Student: This site on a phage tail assembly protein from Marinobacter sp. is mostly helical, with greasy side chains lying among charged ones. How can a nanobody cover the grease while satisfying the polar groups beside it?

The target sequence is MTEDKKLILSTQKSIHKPIEIEIDGKTYQNRPLSRTTFDEVKKYEKDALKGDIEALYNQVQVLFGVPIEVLNKIDVRDINTLITYTMEQIFKSSAKTEKEKAEKNGSKPGQPSSA

The starting nanobody is QVQLQESGGGLVQPGGSLRLSCAASGSIPSNTILGWYRQAPGKQRELVAAILGMTWTYYADSVKGRFTISRDNAKNTVYLQMNSLKPEDTAVYYCTAHNLDTDVSYWGQGTQVTVSS

Modelled complex:
Amino acid sequence: MTEDKKLILSTQKSIHKPIEIEIDGKTYQNRPLSRTTFDEVKKYEKDALKGDIEALYNQVQVLFGVPIEVLNKIDVRDINTLITYTMEQIFKSSAKTEKEKAEKNGSKPGQPSSA
Amino acid sequence: QVQLQESGGGLVQPGGSLRLSCAASGSIPSNTILGWYRQAPGKQRELVAAILGMTWTYYADSVKGRFTISRDNAKNTVYLQMNSLKPEDTAVYYCTAHNLDTDVSYWGQGTQVTVSS
């Protein structure tokens, strides 16, 4: 008796737990963290480096699909908080994944130097 | 396929500075987190700093204000500028690349940083 499993993927939803935000009682989730999504986010990178506020709003719209007319009503400091929160969730999820791989693998990619 | 090579580690006095470099070979997709982990003897490996794109950065609380991660896309290189070093920063530092879509990760071999009088 064999258990058949297959990995089911979607271009519309990740198999990983999404990052959720709530604005005025409505929940939004991030798009898949794909090359396509981050290529779009990257288009605003130069302007974001210069402190262009519009770039920040556009990055949120690309990532979460929040209509721009909703975002335009949000305090710019709260937009910055949202981006910081999102980055923290992404990086912490990545760190958690690496920890889980190390526990399953039982070995480390790098080896400590002998003393 | 991505290969990562760290450099810039060494012995430094407390309060000193080091700059780690990580040269990447191969194509790095835009949805890849580049970062630095460290592992001290007898401790679990910990994320120190990470960057996604050019502007999305993360720092562990223990290094905020002292360490700066940056990236040079033309050289396909990520940097960790470490200032105001403390003995507790002593560890092997690993460069990493983690693709958010595939969960595939690449690791360098590590570079030793020792902060001692």

Tutor: We can follow that through rounds of mutation, each compared with the parent, the best design so far. All structures and effects here are computed predictions, with no binding measured. Residues are numbered sequentially along each chain, not by an antibody scheme.

Student: Does L100I, in CDR3, make the nanobody bind better?

Tutor: No, predicted binding is worse. Like leucine, Ile100 touches the target's Leu33, Phe38 and Ile90, but in CDR1 the binder's Asn31 loses its hydrogen bond to the target's Leu33 backbone. Branching nearer the main chain may disturb the neighbouring loop, so the parent stays.

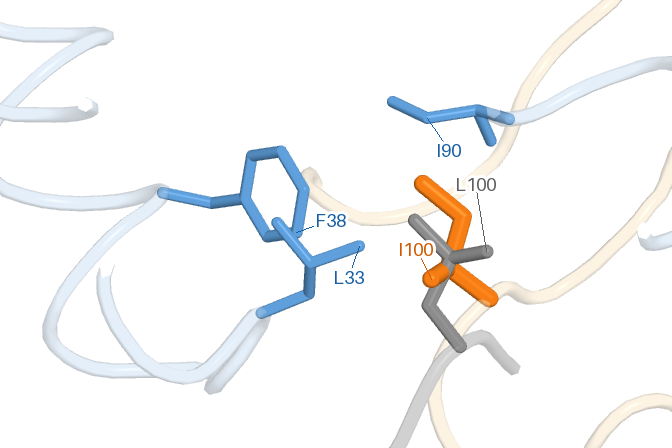
L100I beside target Leu33, Phe38 and Ile90, with the old side chain gray, the new one orange and target residues blue. Each close-up shows one of several predicted models, with close polar atoms joined by dashes; the text counts only contacts that most of the models share.

Student: Does the combination S30Q, Y58P and D103E lose or gain affinity?

Tutor: It loses a great deal in the prediction, and no reliable pose emerges. In the parent, Ser30 hydrogen-bonds to the target's Arg35 backbone and Asp39, Tyr58 in CDR2 rests on target Phe91, and Asp103 in CDR3 bonds to target His16 and Lys101. Any of the three mutations could be responsible.

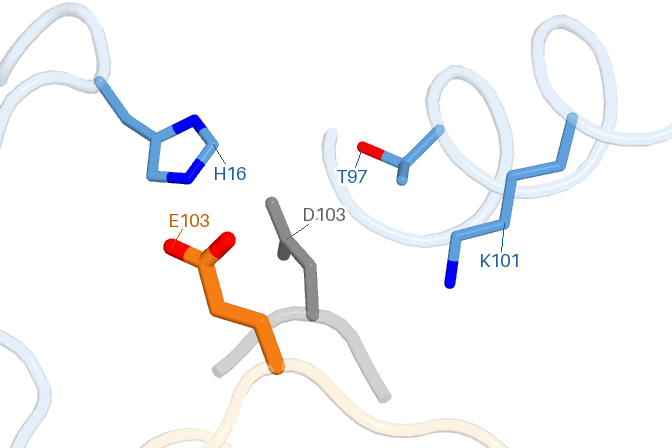
D103E, laid onto the parent's pose, near target His16, Thr97 and Lys101.

Student: Is the CDR2 variant L52Y a weaker or stronger partner?

Tutor: Weaker, the prediction suggests. Leu52 lies against the target's Phe38 and Phe91. Tyrosine keeps Phe38 but trades Phe91 for Met87, and the binder's Ser30 loses its bond to target Asp39. The larger ring may push CDR1 out of position.

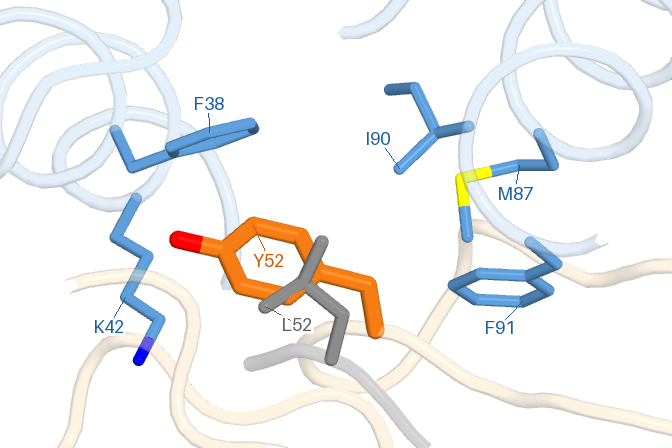
L52Y among target Phe38, Lys42, Met87, Ile90 and Phe91.

Student: Does S105T, in CDR3, weaken binding?

Tutor: No, modelled binding is about unchanged. Ser105 hydrogen-bonds to the target's Glu98 and Lys101. Threonine keeps the Glu98 bond and packs against that residue, but gives up Lys101. The exchange seems roughly even, and serine stays.

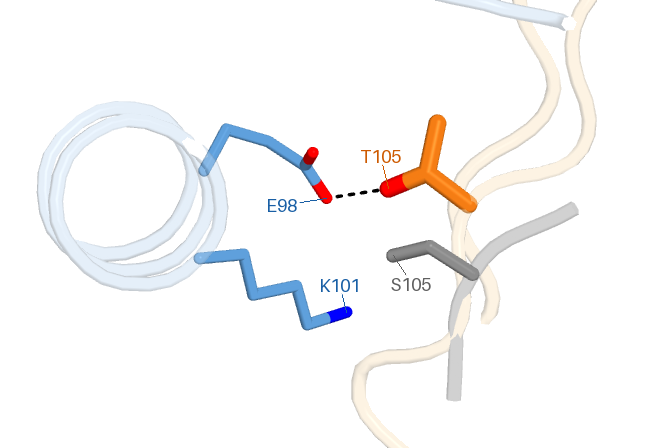
S105T next to target Glu98 and Lys101.

Student: Does D103F improve binding?

Tutor: No, it is predicted to bind worse, without a dependable pose. The binder's Asp103 hydrogen-bonds to target His16 and makes a backbone hydrogen bond with Lys101. A phenyl ring has no polar group to offer, which may matter in these charged surroundings.

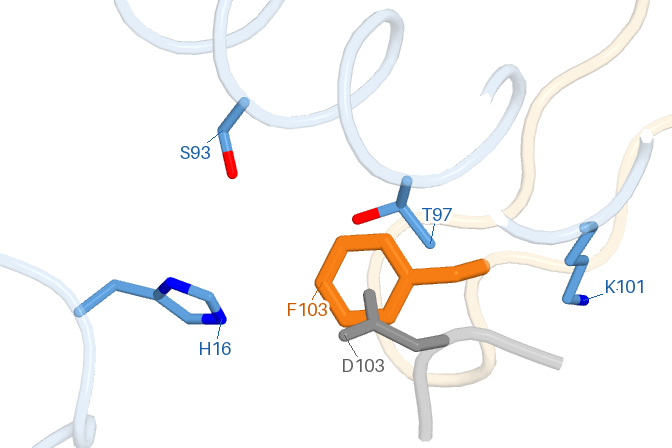
D103F with target His16, Ser93, Thr97 and Lys101.

Student: Is affinity lost or gained with I33S, L100F and D101R together?

Tutor: Predicted affinity falls sharply, and the binder cannot be placed with confidence. Its Ile33, in CDR1, had covered target Phe91, Leu100 had fitted against a hydrophobic cluster, and Asp101 had touched target Ser34. One greasy side chain shrinks, another grows and a charge reverses, so the causes cannot be separated.

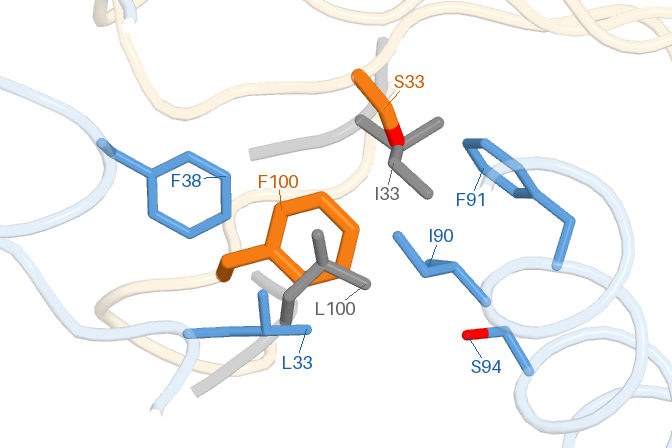
L100F and I33S near target Leu33, Phe38, Ile90, Phe91 and Ser94.

Student: Does H98Y, in CDR3, give a weaker or stronger partner?

Tutor: A weaker one, as modelled. His98 hydrogen-bonds to the target's Ser94 and packs against Ser94 and Thr97, whereas tyrosine keeps only the Ser94 packing. The pose shifts, and the binder's Ser30 and Asn31 each lose a hydrogen bond. Perhaps the long, hydroxyl-tipped side chain fits poorly in this parent.

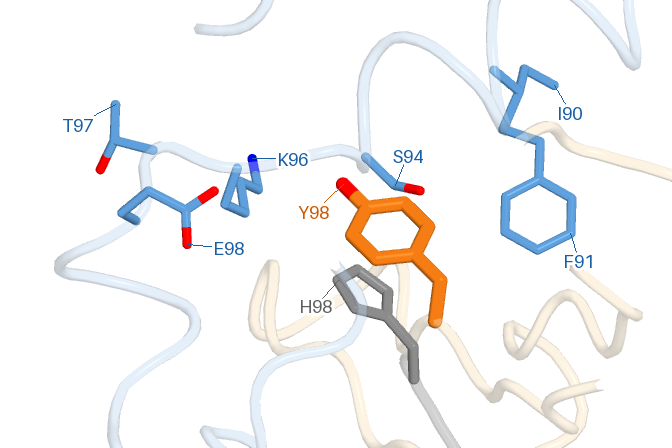
H98Y beside target Ile90, Phe91, Ser94, Lys96, Thr97 and Glu98.

Student: Does G53P, in CDR2, make this a weaker binder?

Tutor: Yes, far weaker by prediction, with no trustworthy pose. Gly53 only grazes the target's Glu45, so lost contact explains little. Proline restricts the backbone and removes its amide hydrogen, which might distort the loop.

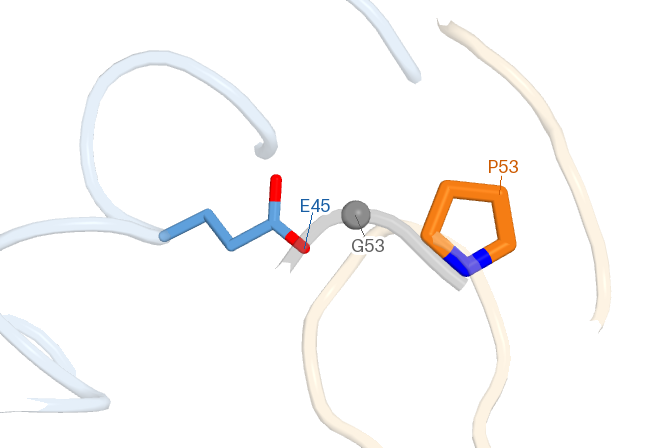
G53P near target Glu45.

Student: Do S30G, T55Y and S105D together help binding?

Tutor: No, computed binding is much worse and the pose is uncertain. Glycine removes the binder's Ser30 hydroxyl, tyrosine adds bulk where Thr55 in CDR2 meets target Leu49, and Asp105 brings a negative charge to a position facing target Glu98. Each is a plausible cost, but none is isolated.

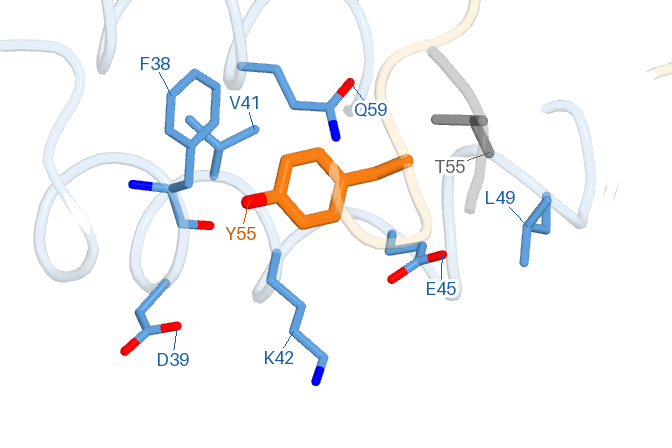
T55Y with target Phe38, Asp39, Val41, Lys42, Glu45, Leu49 and Gln59.

Student: Does a variant with I33A, T57I and D103Y lose or gain affinity?

Tutor: It is expected to lose affinity. The binder's Ala33 still reaches target Phe91, and position 57 in CDR2 remains at the fringe of the interface. Tyr103 leans on target His16 but lacks both hydrogen bonds seen with aspartate. The pose moves and CDR1 loses hydrogen bonds too, though no single mutation can be blamed.

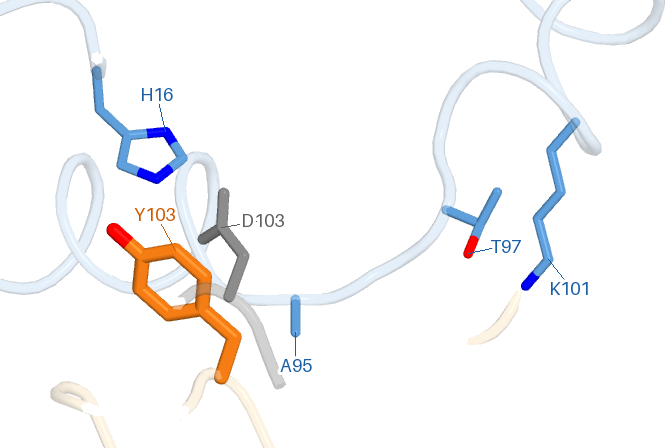
D103Y beside target His16, Ala95, Thr97 and Lys101.

Student: Is the partner weaker or stronger with N31Y, T55V and W56V?

Tutor: Much weaker, the prediction indicates, and no convincing pose is found. Besides Thr55, this replaces Asn31, which bonds to the target's backbone, and Trp56 in CDR2, which spans target Phe38, Leu63, Ile83 and Met87. Valine could hardly cover that patch, but that is only one possible cause.

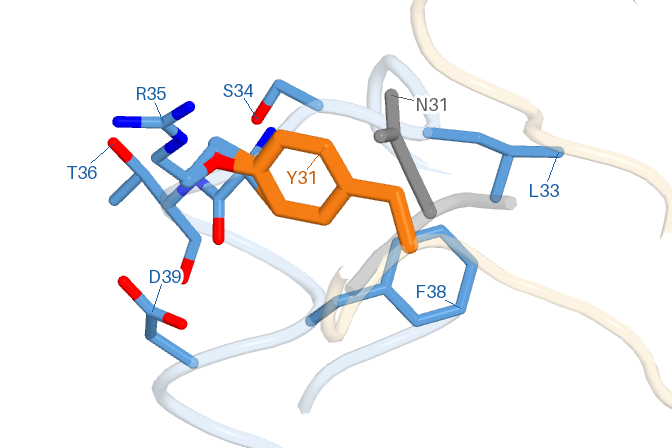
N31Y near target Leu33, Ser34, Arg35, Thr36, Phe38 and Asp39.

Student: Do I33L, G53L and M54A together weaken the binder?

Tutor: No, it is predicted to be stronger, and this becomes the parent. Where glycine offered almost nothing, Leu53 packs against the target's Phe38, Val41 and Lys42. Ala54 keeps the backbone hydrogen bond to target Glu45 and also touches Leu49, while the framework's Asn73 gains a bond to Glu45. The binder's Leu33 lets go of target Phe91, and His98 loses its bond to target Ser94. The new packing at position 53 is an appealing explanation, but the credit belongs to the set.

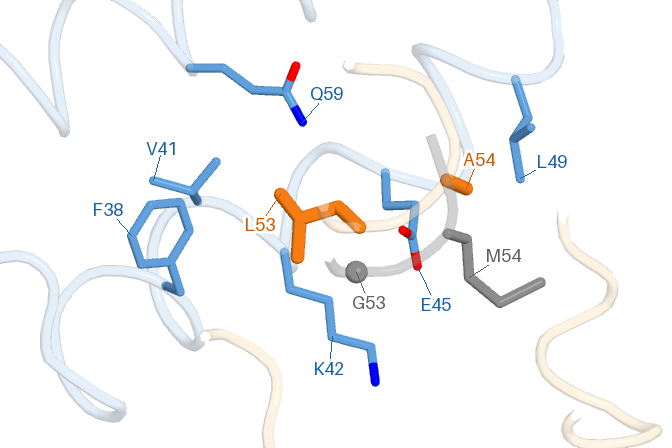
G53L and M54A against target Phe38, Val41, Lys42, Glu45, Leu49 and Gln59.

Student: Does S30D make this new parent bind better?

Tutor: No, modelled binding drops. Ser30 bonds to the backbone of the target's Arg35 and Asp39, and to the Asp39 side chain. Aspartate gives these up for a salt bridge with target Lys42, and the binder's Asn31 loses its bond to the target backbone. Repulsion from Asp39 may displace the loop, at a cost the salt bridge does not repay.

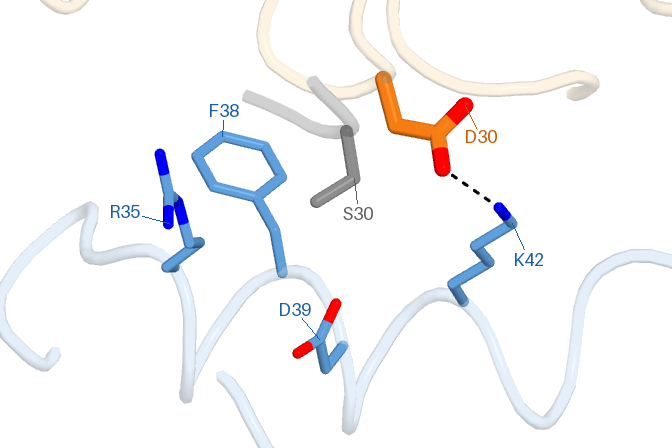
S30D among target Arg35, Phe38, Asp39 and Lys42.

Student: Does T55N lose or gain affinity relative to the parent?

Tutor: It gains substantially in predicted affinity and is carried forward. Thr55 touches the target's Ala48 and Leu49. Asparagine keeps Leu49 and adds a hydrogen bond to target Gln59, although the binder's Tyr58 leaves target Phe91. An amide can both donate and accept hydrogen bonds, and it probably reaches a partner that threonine does not.

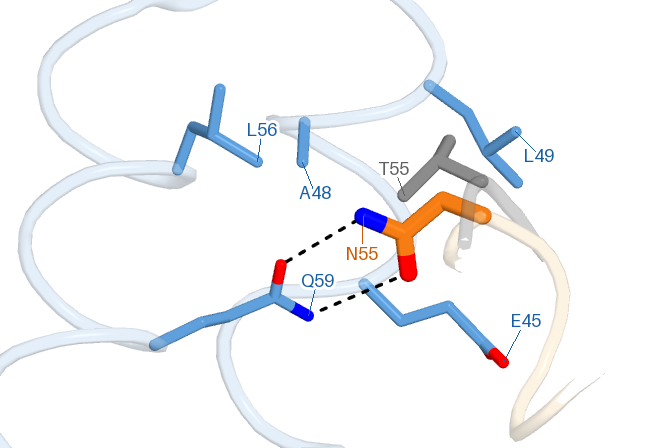
T55N with target Glu45, Ala48, Leu49, Leu56 and Gln59.

Student: Is the L53E variant a weaker or stronger partner?

Tutor: Far weaker, according to the prediction. Glutamate keeps contact with the target's Lys42 but abandons Phe38 and Val41, and the binder's Asn73 loses its bond to target Glu45. Despite the nearby lysine, this spot seems to want hydrocarbon, and Glu45 may repel another acid.

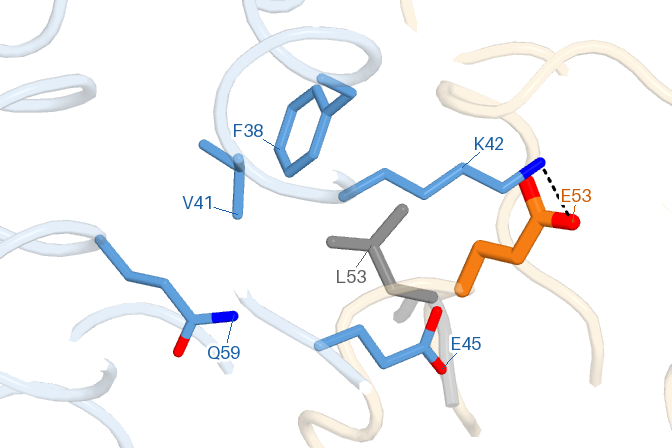
L53E near target Phe38, Val41, Lys42, Glu45 and Gln59.

Student: Does N31I make the binder weaker?

Tutor: Yes, the predicted loss is large. Asn31 bonds to the target's Leu33 backbone and nestles against Ser34, Arg35 and Phe38. Isoleucine retains only Phe38, and the binder's Ser30 loses its bonds to the target backbone as well. The amide likely holds this stretch of CDR1 in place.

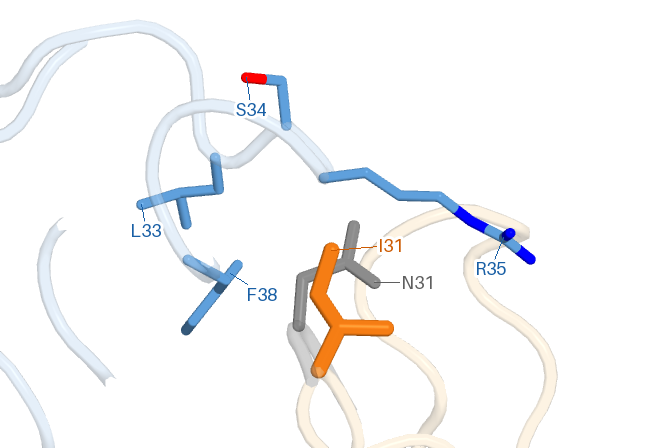
N31I beside target Leu33, Ser34, Arg35 and Phe38.

Student: Does H98F make the nanobody bind better?

Tutor: Yes, predicted binding goes up, and the mutation is kept. Phenylalanine preserves the packing on target Ser94 and Thr97 and extends it to Glu98. The binder's Leu33 now meets target Ile90, and Ser105 bonds to target Lys101. In this parent histidine has already lost its Ser94 hydrogen bond, so a nonpolar ring may sacrifice little. Tyrosine's poorer showing could reflect either its hydroxyl or the earlier parent.

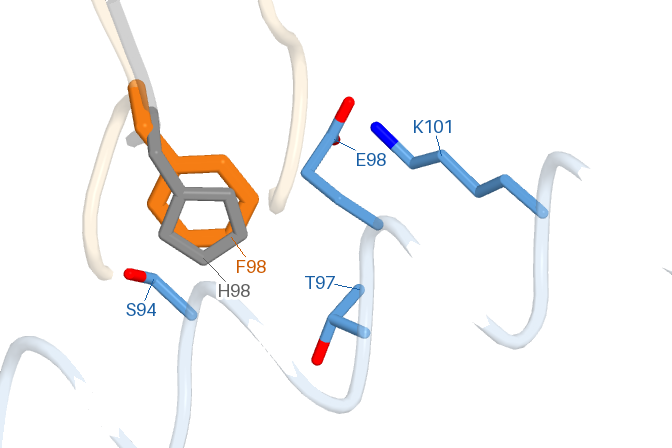
H98F against target Ser94, Thr97, Glu98 and Lys101.

Student: Which design comes out best overall?

Tutor: The one carrying I33L, G53L, M54A, T55N and H98F. It is predicted to bind far better than the start, with a confidently modelled interface.

Its sequence is QVQLQESGGGLVQPGGSLRLSCAASGSIPSNTLLGWYRQAPGKQRELVAAILLANWTYYADSVKGRFTISRDNAKNTVYLQMNSLKPEDTAVYYCTAFNLDTDVSYWGQGTQVTVSS

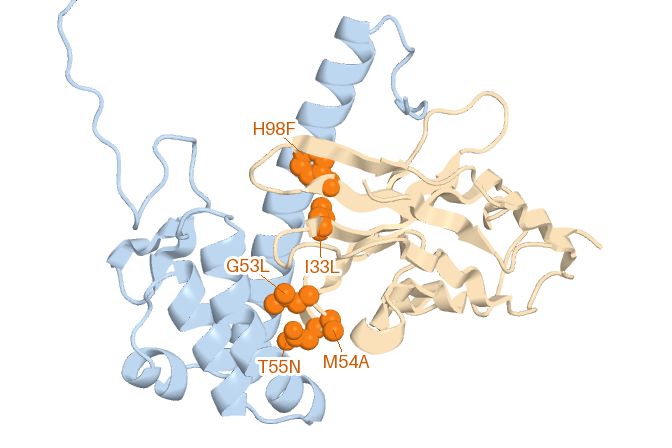
The final complex, with the target pale blue, the binder pale orange and side chains that differ from the start as orange spheres.

Student: So what does this target want from a binder?

Tutor: The predictions favor fitted hydrophobic side chains bordered by neutral hydrogen-bonding groups. The binder's Leu52 and Leu53 cover target Phe38, Leu100 meets target Leu33 and Ile90, and Phe98 lies along the helix at target Ser94. The binder's Trp56, never changed alone, spreads over the patch around target Leu63, Ile83 and Met87.

For the polar groups, the predictions favor the binder's Ser30 and Asn31 against the target backbone, and Asn55 facing target Gln59. The binder's Asp103 and a small hydroxyl side chain at 105 suit the charged end near target Glu98 and Lys101.

On the binder, they argue against acids at 30 or 53, proline at 53, isoleucine at 31 or 100, phenylalanine at 103, and tyrosine at 52 or, in the starting design, at 98. Several of those variants loosen CDR1 from a distance, so a new contact is best judged alongside what it costs that loop.